The starting design was a helical minibinder of 94 residues, modelled against the bacterial cell division protein ZapA.

Target sequence: MSEKELSIKVNIANRIYPMKVKLKEEEGIRKAVNEINERIKQYEQSYAVKDKQDLLAMCALQFATEALSYQGKSLVDDVALQERLKVIEESITDNL

Starting design: SLEERAKLSPEEREKLSKTLNGQIKDFNPSEVIVLIDRLLAMKISEEIKKQLRESKEKAIFAYIIGGKIHPSFVKGLVEIIIKIVEDLRLRLLQ

Predicted structure:
């Protein structure tokens, strides 16, 4: 019995995308679509950004940054940046 | 009031502002994003967190387009950090 695929339509940023997905993947894909649209809504409400390309790029970067942080990796060199961040934090603490 | 006692004097504000500006002026967009995330992790008011999130979105945009952090952005971020110091002072007085 061949693995069954479903034809679904998803709405991302007010644009309909038809796609074929494996039956076991459908729920996860719909959850990801909902999360993307929710973050776009948050960006639109919090900032005066209406360009859909910019909104999607912001969303993509935020997901990628979160994923890299979960894997324990940083977008920048941790050693040099950590020292500079520590100095800033000390400036805050020294003025309390 | 406690809020007045938590505020930095004009001399303290000027000195801290100069120091922070010097520390941050050469950050690239990805370094600014990491800094803002560290600041968001502090026990600070939701109003300040909202301002930090707005600054983070600008830094993300600069990162995506390969741009530089503007001096006016650094000045704005320094002003937010000064508010963080005053907010933390207020929490210590309560």
């Amino acid at each position: 019995m061949s693995e069954k695929e479903l034809s679904i339509k998803v709405n991302i940023a007010n644009r309909i995308y038809p796609m074929k997905v494996k039956l076991k993947e459908e729920e996860g894909i719909r959850k990801a679509v909902n999360e993307i649209n929710e973050r776009i809504k948050q960006y639109e409400q919090s900032y005066a950004v209406k360009d859909k390309q910019d909104l999607l790029a912001m969303c993509a970067l935020q997901f990628a940054t979160e994923a890299l942080s979960y894997q324990g990796k940083s977008l920048v060199d941790d050693v040099a940046l950590q020292e500079r961040l520590k100095v800033i934090e000390e400036s805050i603490t020294d003025n309390l | 009031s406690l809020e007045e006692r938590a505020k930095l004097s004009p001399e303290e504000r000027e000195k801290l502002s100069k120091t922070l500006n010097g520390q941050i002026k050469d950050f690239n967009p990805s370094e600014v994003i990491v800094l803002i995330d560290r600041l968001l992790a502090m026990k600070i008011s939701e109003e300040i967190k909202k301002q930090l999130r707005e600054s983070k979105e600008k830094a993300i945009f600069a990162y995506i387009i390969g741009g530089k952090i503007h001096p006016s952005f650094v000045k704005g971020l320094v002003e937010i950090i000064i508010k963080i110091v005053e907010d933390l002072r207020l929490r210590l007085l309560q």

The binder sat mainly on ZapA's C-terminal helix. Its Phe27, Leu35, Ile81, Val85 and Leu88 covered a hydrophobic stripe formed by target Leu81, Leu85, Ile88, Ile92 and Leu96, while its Arg38 made a salt bridge with target Glu89. In helix 4, binder Ile64 touched target Leu61. All structures and binding outcomes here were computed, and none was tested by experiment. Each step edited the working design, meaning the best binder so far.

The first step combined F27Q, Y63M and R89M, and predicted binding was reduced. The binder could no longer be placed reliably. Its Phe27 had rested against target Leu81, Arg84, Leu85 and Ile88, and its Arg89 had hydrogen-bonded to the backbone of target Asn95. Losing either interaction could have mattered, and the edits were dropped.

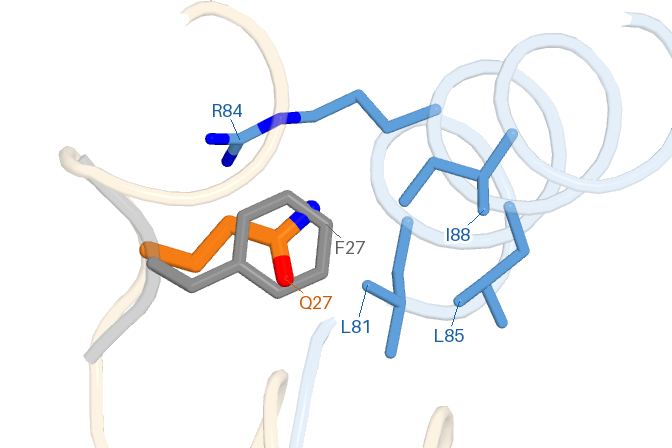
F27Q is overlaid on the earlier pose near target Leu81, Arg84, Leu85 and Ile88, with the old side chain gray, the new one orange and target residues blue. The close-ups each come from a single predicted structure, whose polar contacts are dashed; the text goes by what most predictions agree on, which may be fewer bonds.

L16I, R53K and Y63H left predicted binding essentially unchanged. Binder Ile16 kept leucine's contacts with target Ser91 and Asn95, position 53 still had no steady partner, and His63 hydrogen-bonded to target Tyr70. The pose shifted, adding some hydrophobic packing but breaking the hydrogen bond from binder Gln23 to target Ser91. The starting design stayed.

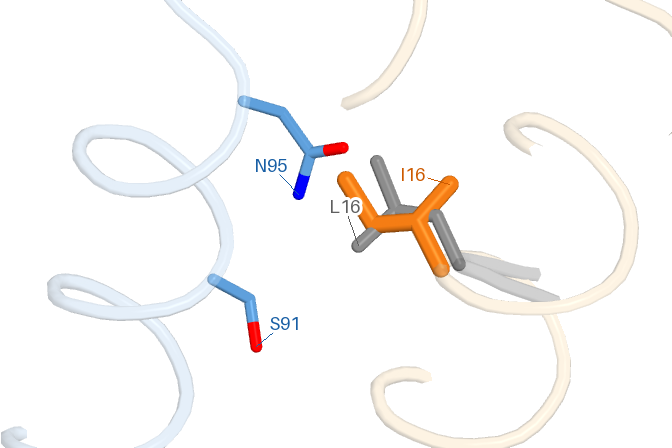
L16I is shown beside target Ser91 and Asn95, with the old binder overlaid on the new pose.

Next, S30V, V34F and L35V were predicted to weaken binding and were discarded. No dependable pose emerged. Binder Val34 had touched target Leu81, and Leu35 had met target Leu85 and Ile88. Both replacements were still hydrophobic, so the trouble may have been shape, with one side chain too bulky or the other too short.

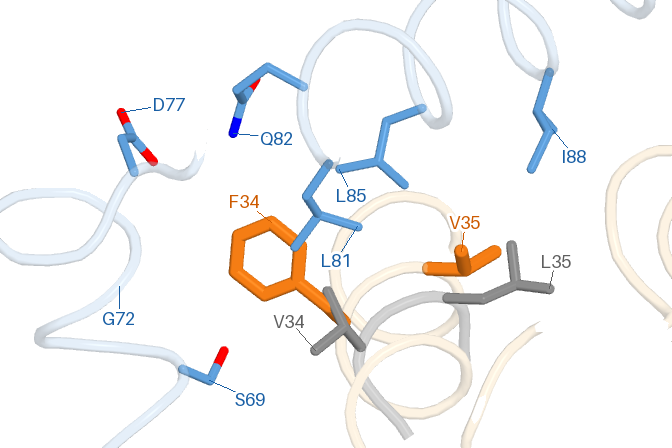
V34F and L35V are shown with target residues including Leu81, Gln82, Leu85 and Ile88.

With A41K and I65K, predicted binding was greatly improved. Neither position had steadily touched ZapA before. Now binder Lys41 hydrogen-bonded to the backbone of target Ser69 and leaned on target Tyr70, while Lys65 formed a salt bridge with target Asp54 and lay against target Met58. Lysine offers a long carbon stem for packing and a charged tip for polar partners, which probably helped extend the interface, although the two edits were not tested separately. Both entered the working design.

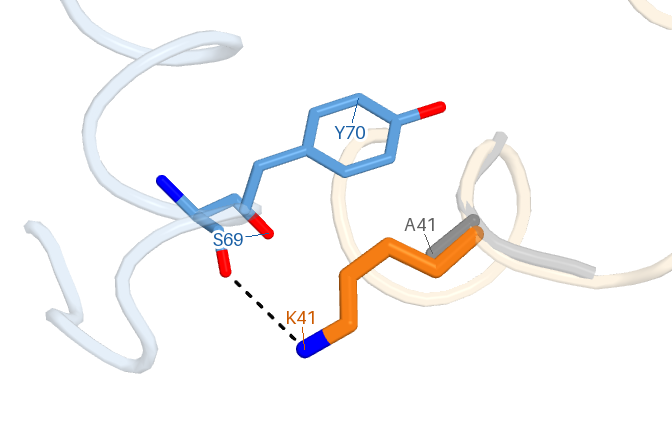
A41K is shown beside target Ser69 and Tyr70, with the old binder overlaid on the new pose.

S30I, I60H and Y63M together reduced predicted binding and were not kept. Binder Ile60 had nestled among target Tyr43, Met58, Leu61 and Gln62. Histidine gained a hydrogen bond to target Thr65 but let go of Tyr43 and Met58, plausibly a poor trade on this largely hydrophobic patch. Binder Ile30 met target Leu75, and Met63 retained tyrosine's contact with target Leu61.

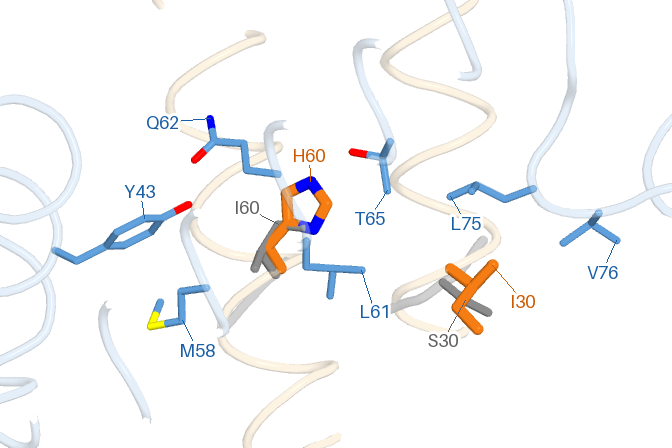
I60H and S30I are shown with target residues including Tyr43, Met58, Thr65 and Leu75.

After D26S and L88M, predicted binding was about the same, so the working design stood. Binder Ser26 replaced a salt bridge to target Arg84 with a hydrogen bond, and Met88 covered target Leu96 as leucine had. Each new side chain apparently did enough of its predecessor's job.

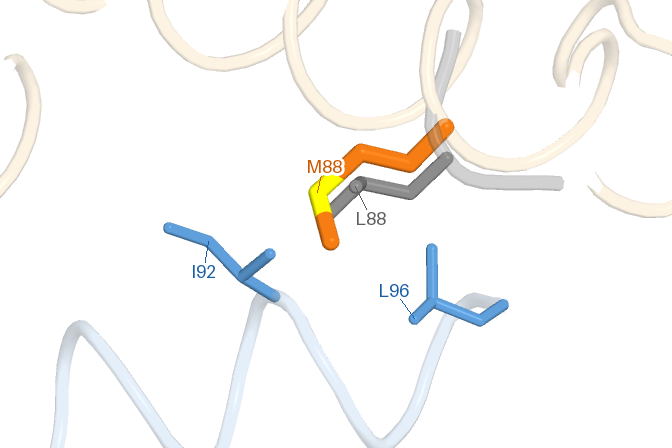
L88M is shown beside target Ile92 and Leu96.

The single edit Y63R was predicted to weaken binding sharply and was rejected. Binder Tyr63 had lain against target Leu61, whereas arginine only grazed target Thr65. Binder Ile33 also lost hold of target Thr65 and Leu75. New polar contacts elsewhere did not compensate, suggesting that a flexible, charged side chain was a poor substitute for the ring's packing.

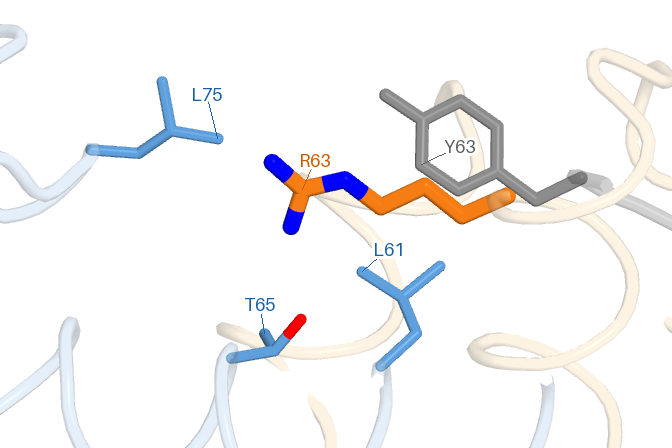
Y63R is shown with target Leu61, Thr65 and Leu75.

Pairing E57V with K58F greatly reduced predicted binding, and neither was kept. Binder Glu57 had formed a salt bridge with target Arg39, and Lys58 had met target Tyr47 through packing and a backbone hydrogen bond. Hydrophobic replacements may have suited this partly polar edge badly, but the variant's placement was too uncertain to show how.

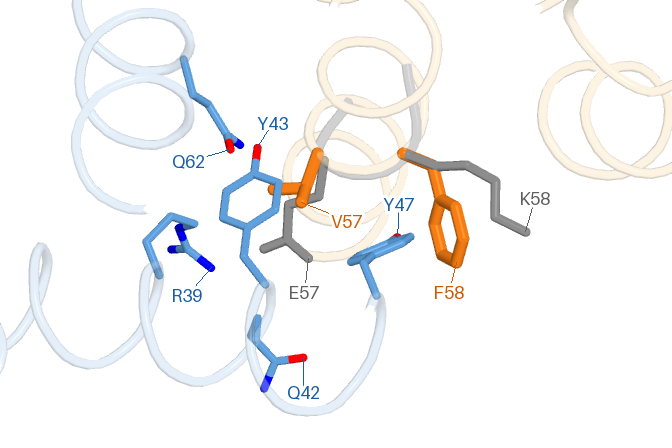
E57V and K58F are overlaid on the earlier pose near target Arg39, Gln42, Tyr43 and Tyr47.

K65R made no appreciable difference to predicted binding. Arginine preserved the salt bridge to target Asp54 while giving up contact with target Met58, which suggested that positive charge mattered more here than packing. The working design retained Lys65.

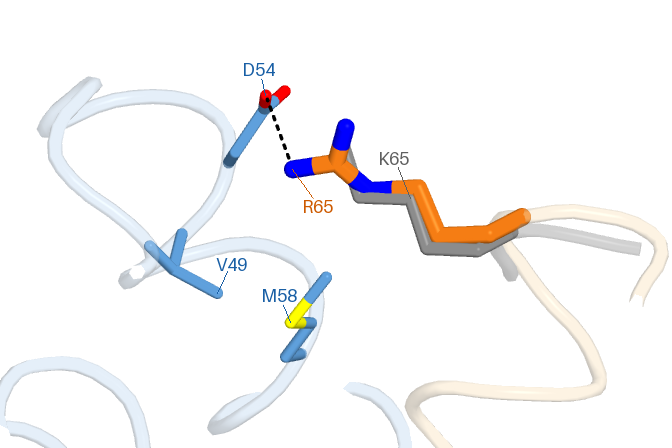
K65R is shown with target Val49, Asp54 and Met58.

With E31T and V85A, predicted binding was effectively unchanged, and neither edit was adopted. Binder Thr31 removed a negative charge near target Asp78 but only brushed target Leu81, and Ala85 loosened the contact with target Ile92. Relief from repulsion may have offset the thinner packing.

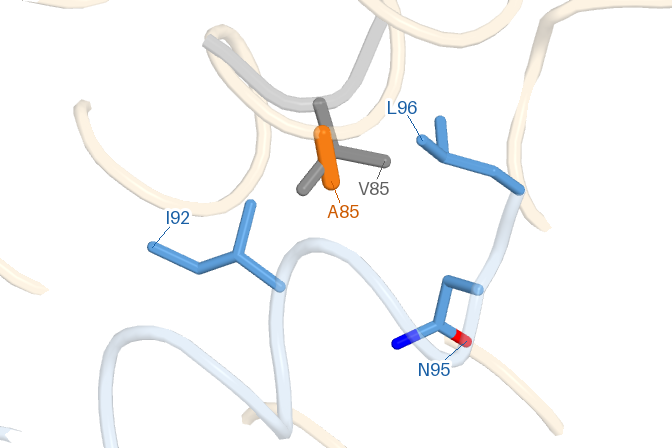
V85A is shown beside target Ile92, Asn95 and Leu96.

E57K, I60P and S72A came next, and predicted binding fell steeply. In a shifted pose, binder Pro60 kept only target Gln62 from isoleucine's former partners, while Lys57 and Ala72 had no steady contact. Proline lacks the backbone hydrogen that a helix needs, so distortion of helix 4 was a plausible cause. The set was discarded.

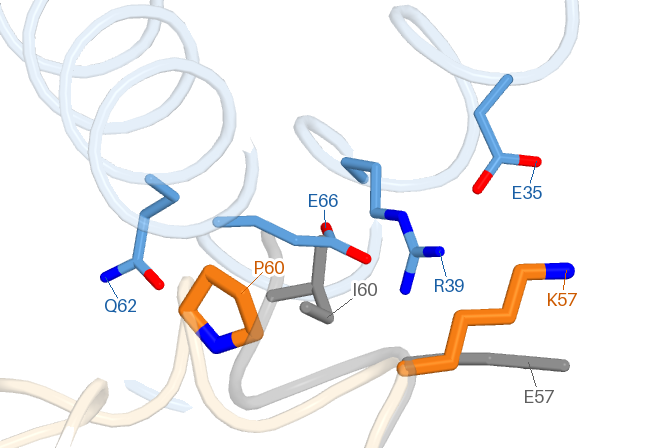
E57K and I60P are shown with target Glu35, Arg39, Gln62 and Glu66, with the old binder overlaid on the new pose.

L8V with E12Y left predicted binding much as it was. Both binder positions had only skimmed target Asn95. Val8 lost that touch, while Tyr12 settled against the asparagine and hydrogen-bonded to it. A bond at the rim competes with water and may add little. The working design did not change.

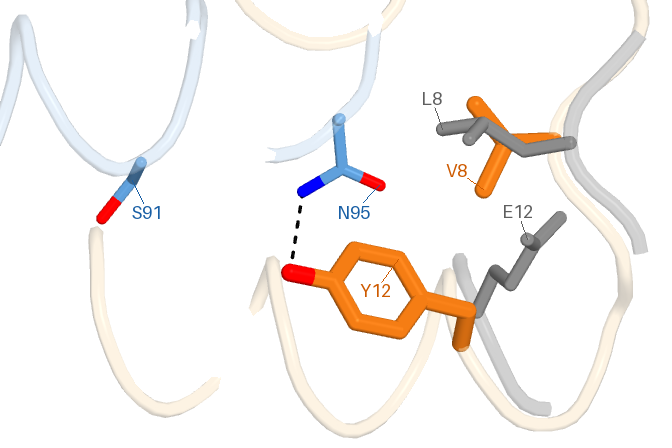
E12Y and L8V are shown near target Ser91 and Asn95.

The combination of L35N, R38K and I64K was predicted to weaken binding severely and was dropped. It yielded no trustworthy pose. Binder Leu35 had covered target Leu85 and Ile88, Arg38 had engaged target Gln82 and Glu89, and Ile64 had touched target Met58 and Leu61. Placing polar groups against both hydrophobic patches was probably costly, though the loss of arginine could also have contributed.

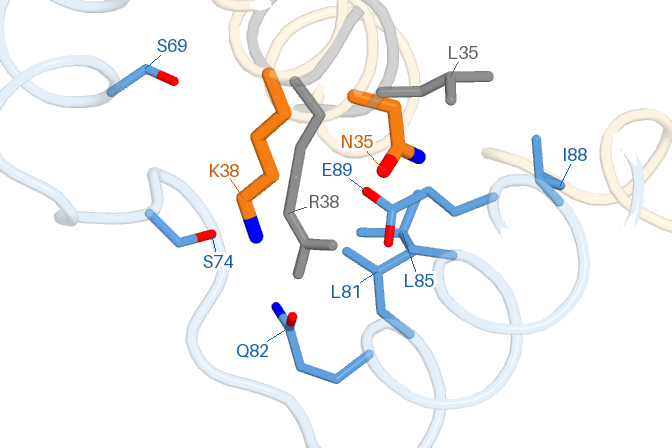
R38K and L35N are overlaid on the earlier pose near target Gln82, Leu85, Ile88 and Glu89.

Tried alone, E57K improved predicted binding and joined the working design. Binder Lys57 gave up the salt bridge to target Arg39, but hydrogen-bonded to target Gln42 and stayed against Tyr43. A close approach between like charges, binder Asp37 and target Glu66, also disappeared, and either change might explain the gain. The earlier loss with E57K therefore probably came from its companions, most likely the proline.

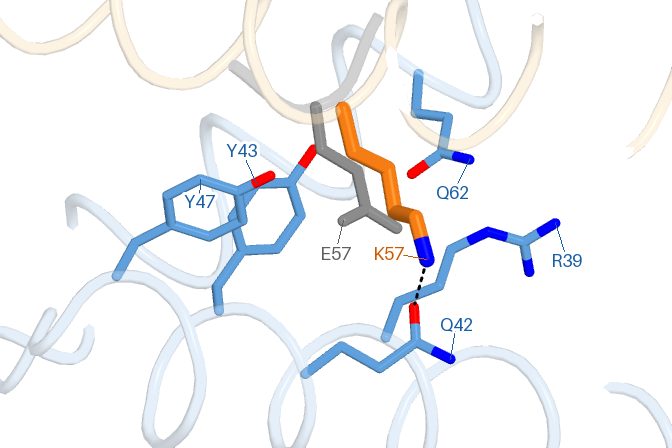
E57K is shown with target Arg39, Gln42, Tyr43, Tyr47 and Gln62.

When I33S, R38N and F61V were made together, predicted binding was greatly reduced. Binder Ser33 lost most of isoleucine's contact with target Thr65 and Leu75. Asn38 kept only a hydrogen bond to target Glu89, and Val61 reached target Tyr43 but lost target Val49 and Met58. Every side chain had shrunk, so the cost may have been shared. None was carried forward.

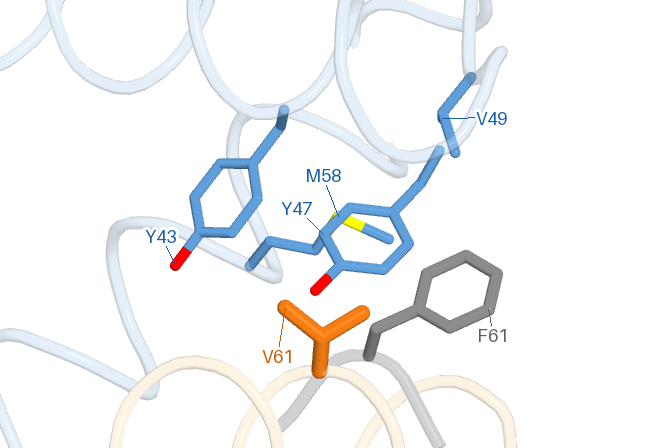
F61V is shown among target Tyr43, Tyr47, Val49 and Met58.

K57N was predicted to weaken binding, so lysine stayed. Asparagine hydrogen-bonded to target Gln42, Tyr43 and Gln62, yet binder Tyr63, Ile64 and Lys65 each lost some packing. Binder Asp37 and Arg53 also came near like charges on target Glu66 and Arg39, respectively. The richer local bonding seemed to come at the expense of the wider fit.

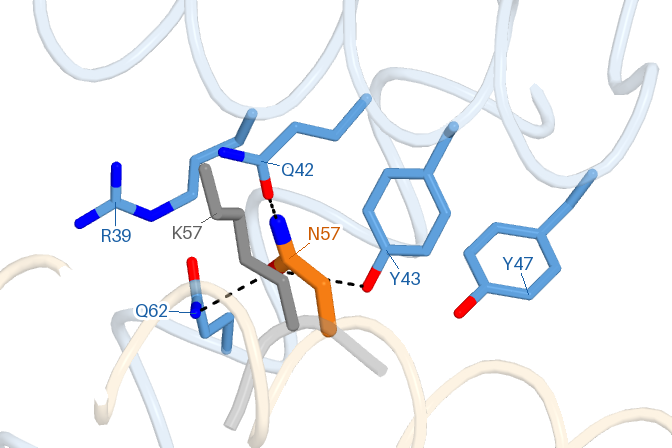
K57N is shown with target Arg39, Gln42, Tyr43, Tyr47 and Gln62.

R5Q left predicted binding practically unchanged and was not adopted. This position in binder helix 1 made no steady contact with ZapA before or after the edit.

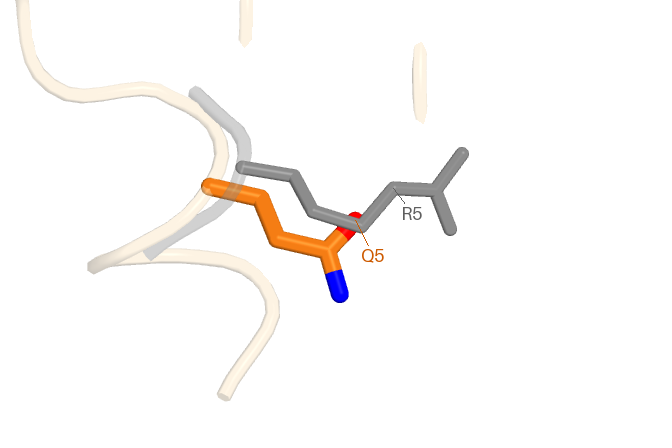
R5Q is shown with no target residue near enough to draw.

With A62L, I64V and H70E, predicted binding was improved, and all three entered the working design. Binder Val64 kept contact with target Asp54 and Met58 but lost target Ala57, while binder Phe61 gained packing against target Tyr43. Neither Leu62 nor Glu70 of the binder steadily touched ZapA. Helix 4 may have settled more comfortably, but the contacts did not clearly explain the gain.

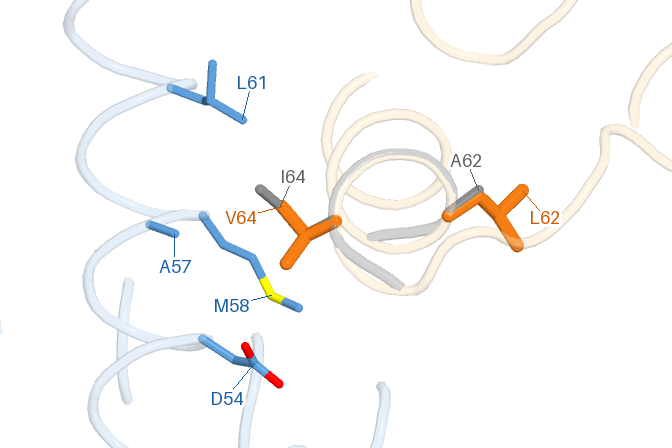
I64V and A62L are shown with target Asp54, Ala57, Met58 and Leu61.

That working design was the best overall. It carried A41K, E57K, A62L, I64V, I65K and H70E, with a confidently modelled interface and predicted binding greatly improved over the start.

Final design: SLEERAKLSPEEREKLSKTLNGQIKDFNPSEVIVLIDRLLKMKISEEIKKQLRESKKKAIFLYVKGGKIEPSFVKGLVEIIIKIVEDLRLRLLQ

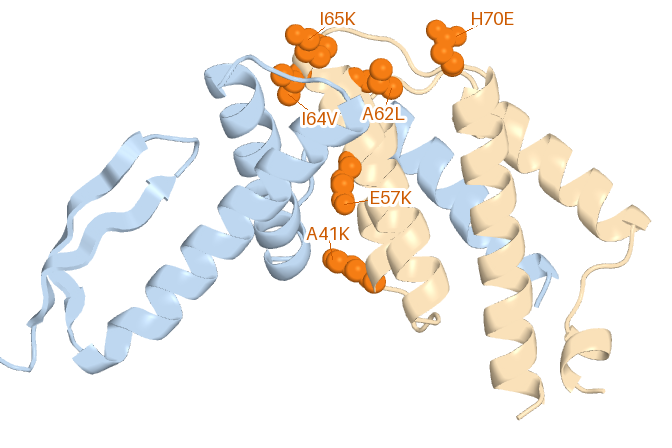
The final complex is shown with the target pale blue, the binder pale orange and side chains that differ from the start as orange spheres.

Taken together, the predictions favored a binder that covered two hydrophobic surfaces of ZapA. Along the target stripe from Leu81 to Leu96, they favored keeping binder Phe27, Val34 and Leu35, supported by nonpolar residues of helix 5 and by Arg38 reaching target Glu89. The evidence for the individual positions there came from contacts and grouped edits. On the target patch of Tyr43, Tyr47, Met58 and Leu61, they favored an aliphatic side chain at binder position 60, aromatic rings at 61 and 63, and a branched hydrophobic residue at 64.

Around those surfaces, the predictions favored long, positively charged binder side chains: lysine at 41 for the backbone of target Ser69, lysine at 57 for target Gln42, and lysine or arginine at 65 for target Asp54. Binder positions 5, 8, 12, 16, 26, 31, 85 and 88 tolerated the replacements tried. The clearest things to avoid were arginine at 63 and asparagine in place of Lys57. Grouped edits also warned against proline within helix 4, hydrophobic residues at 57 and 58 together, and smaller or more polar side chains at the heart of either hydrophobic surface.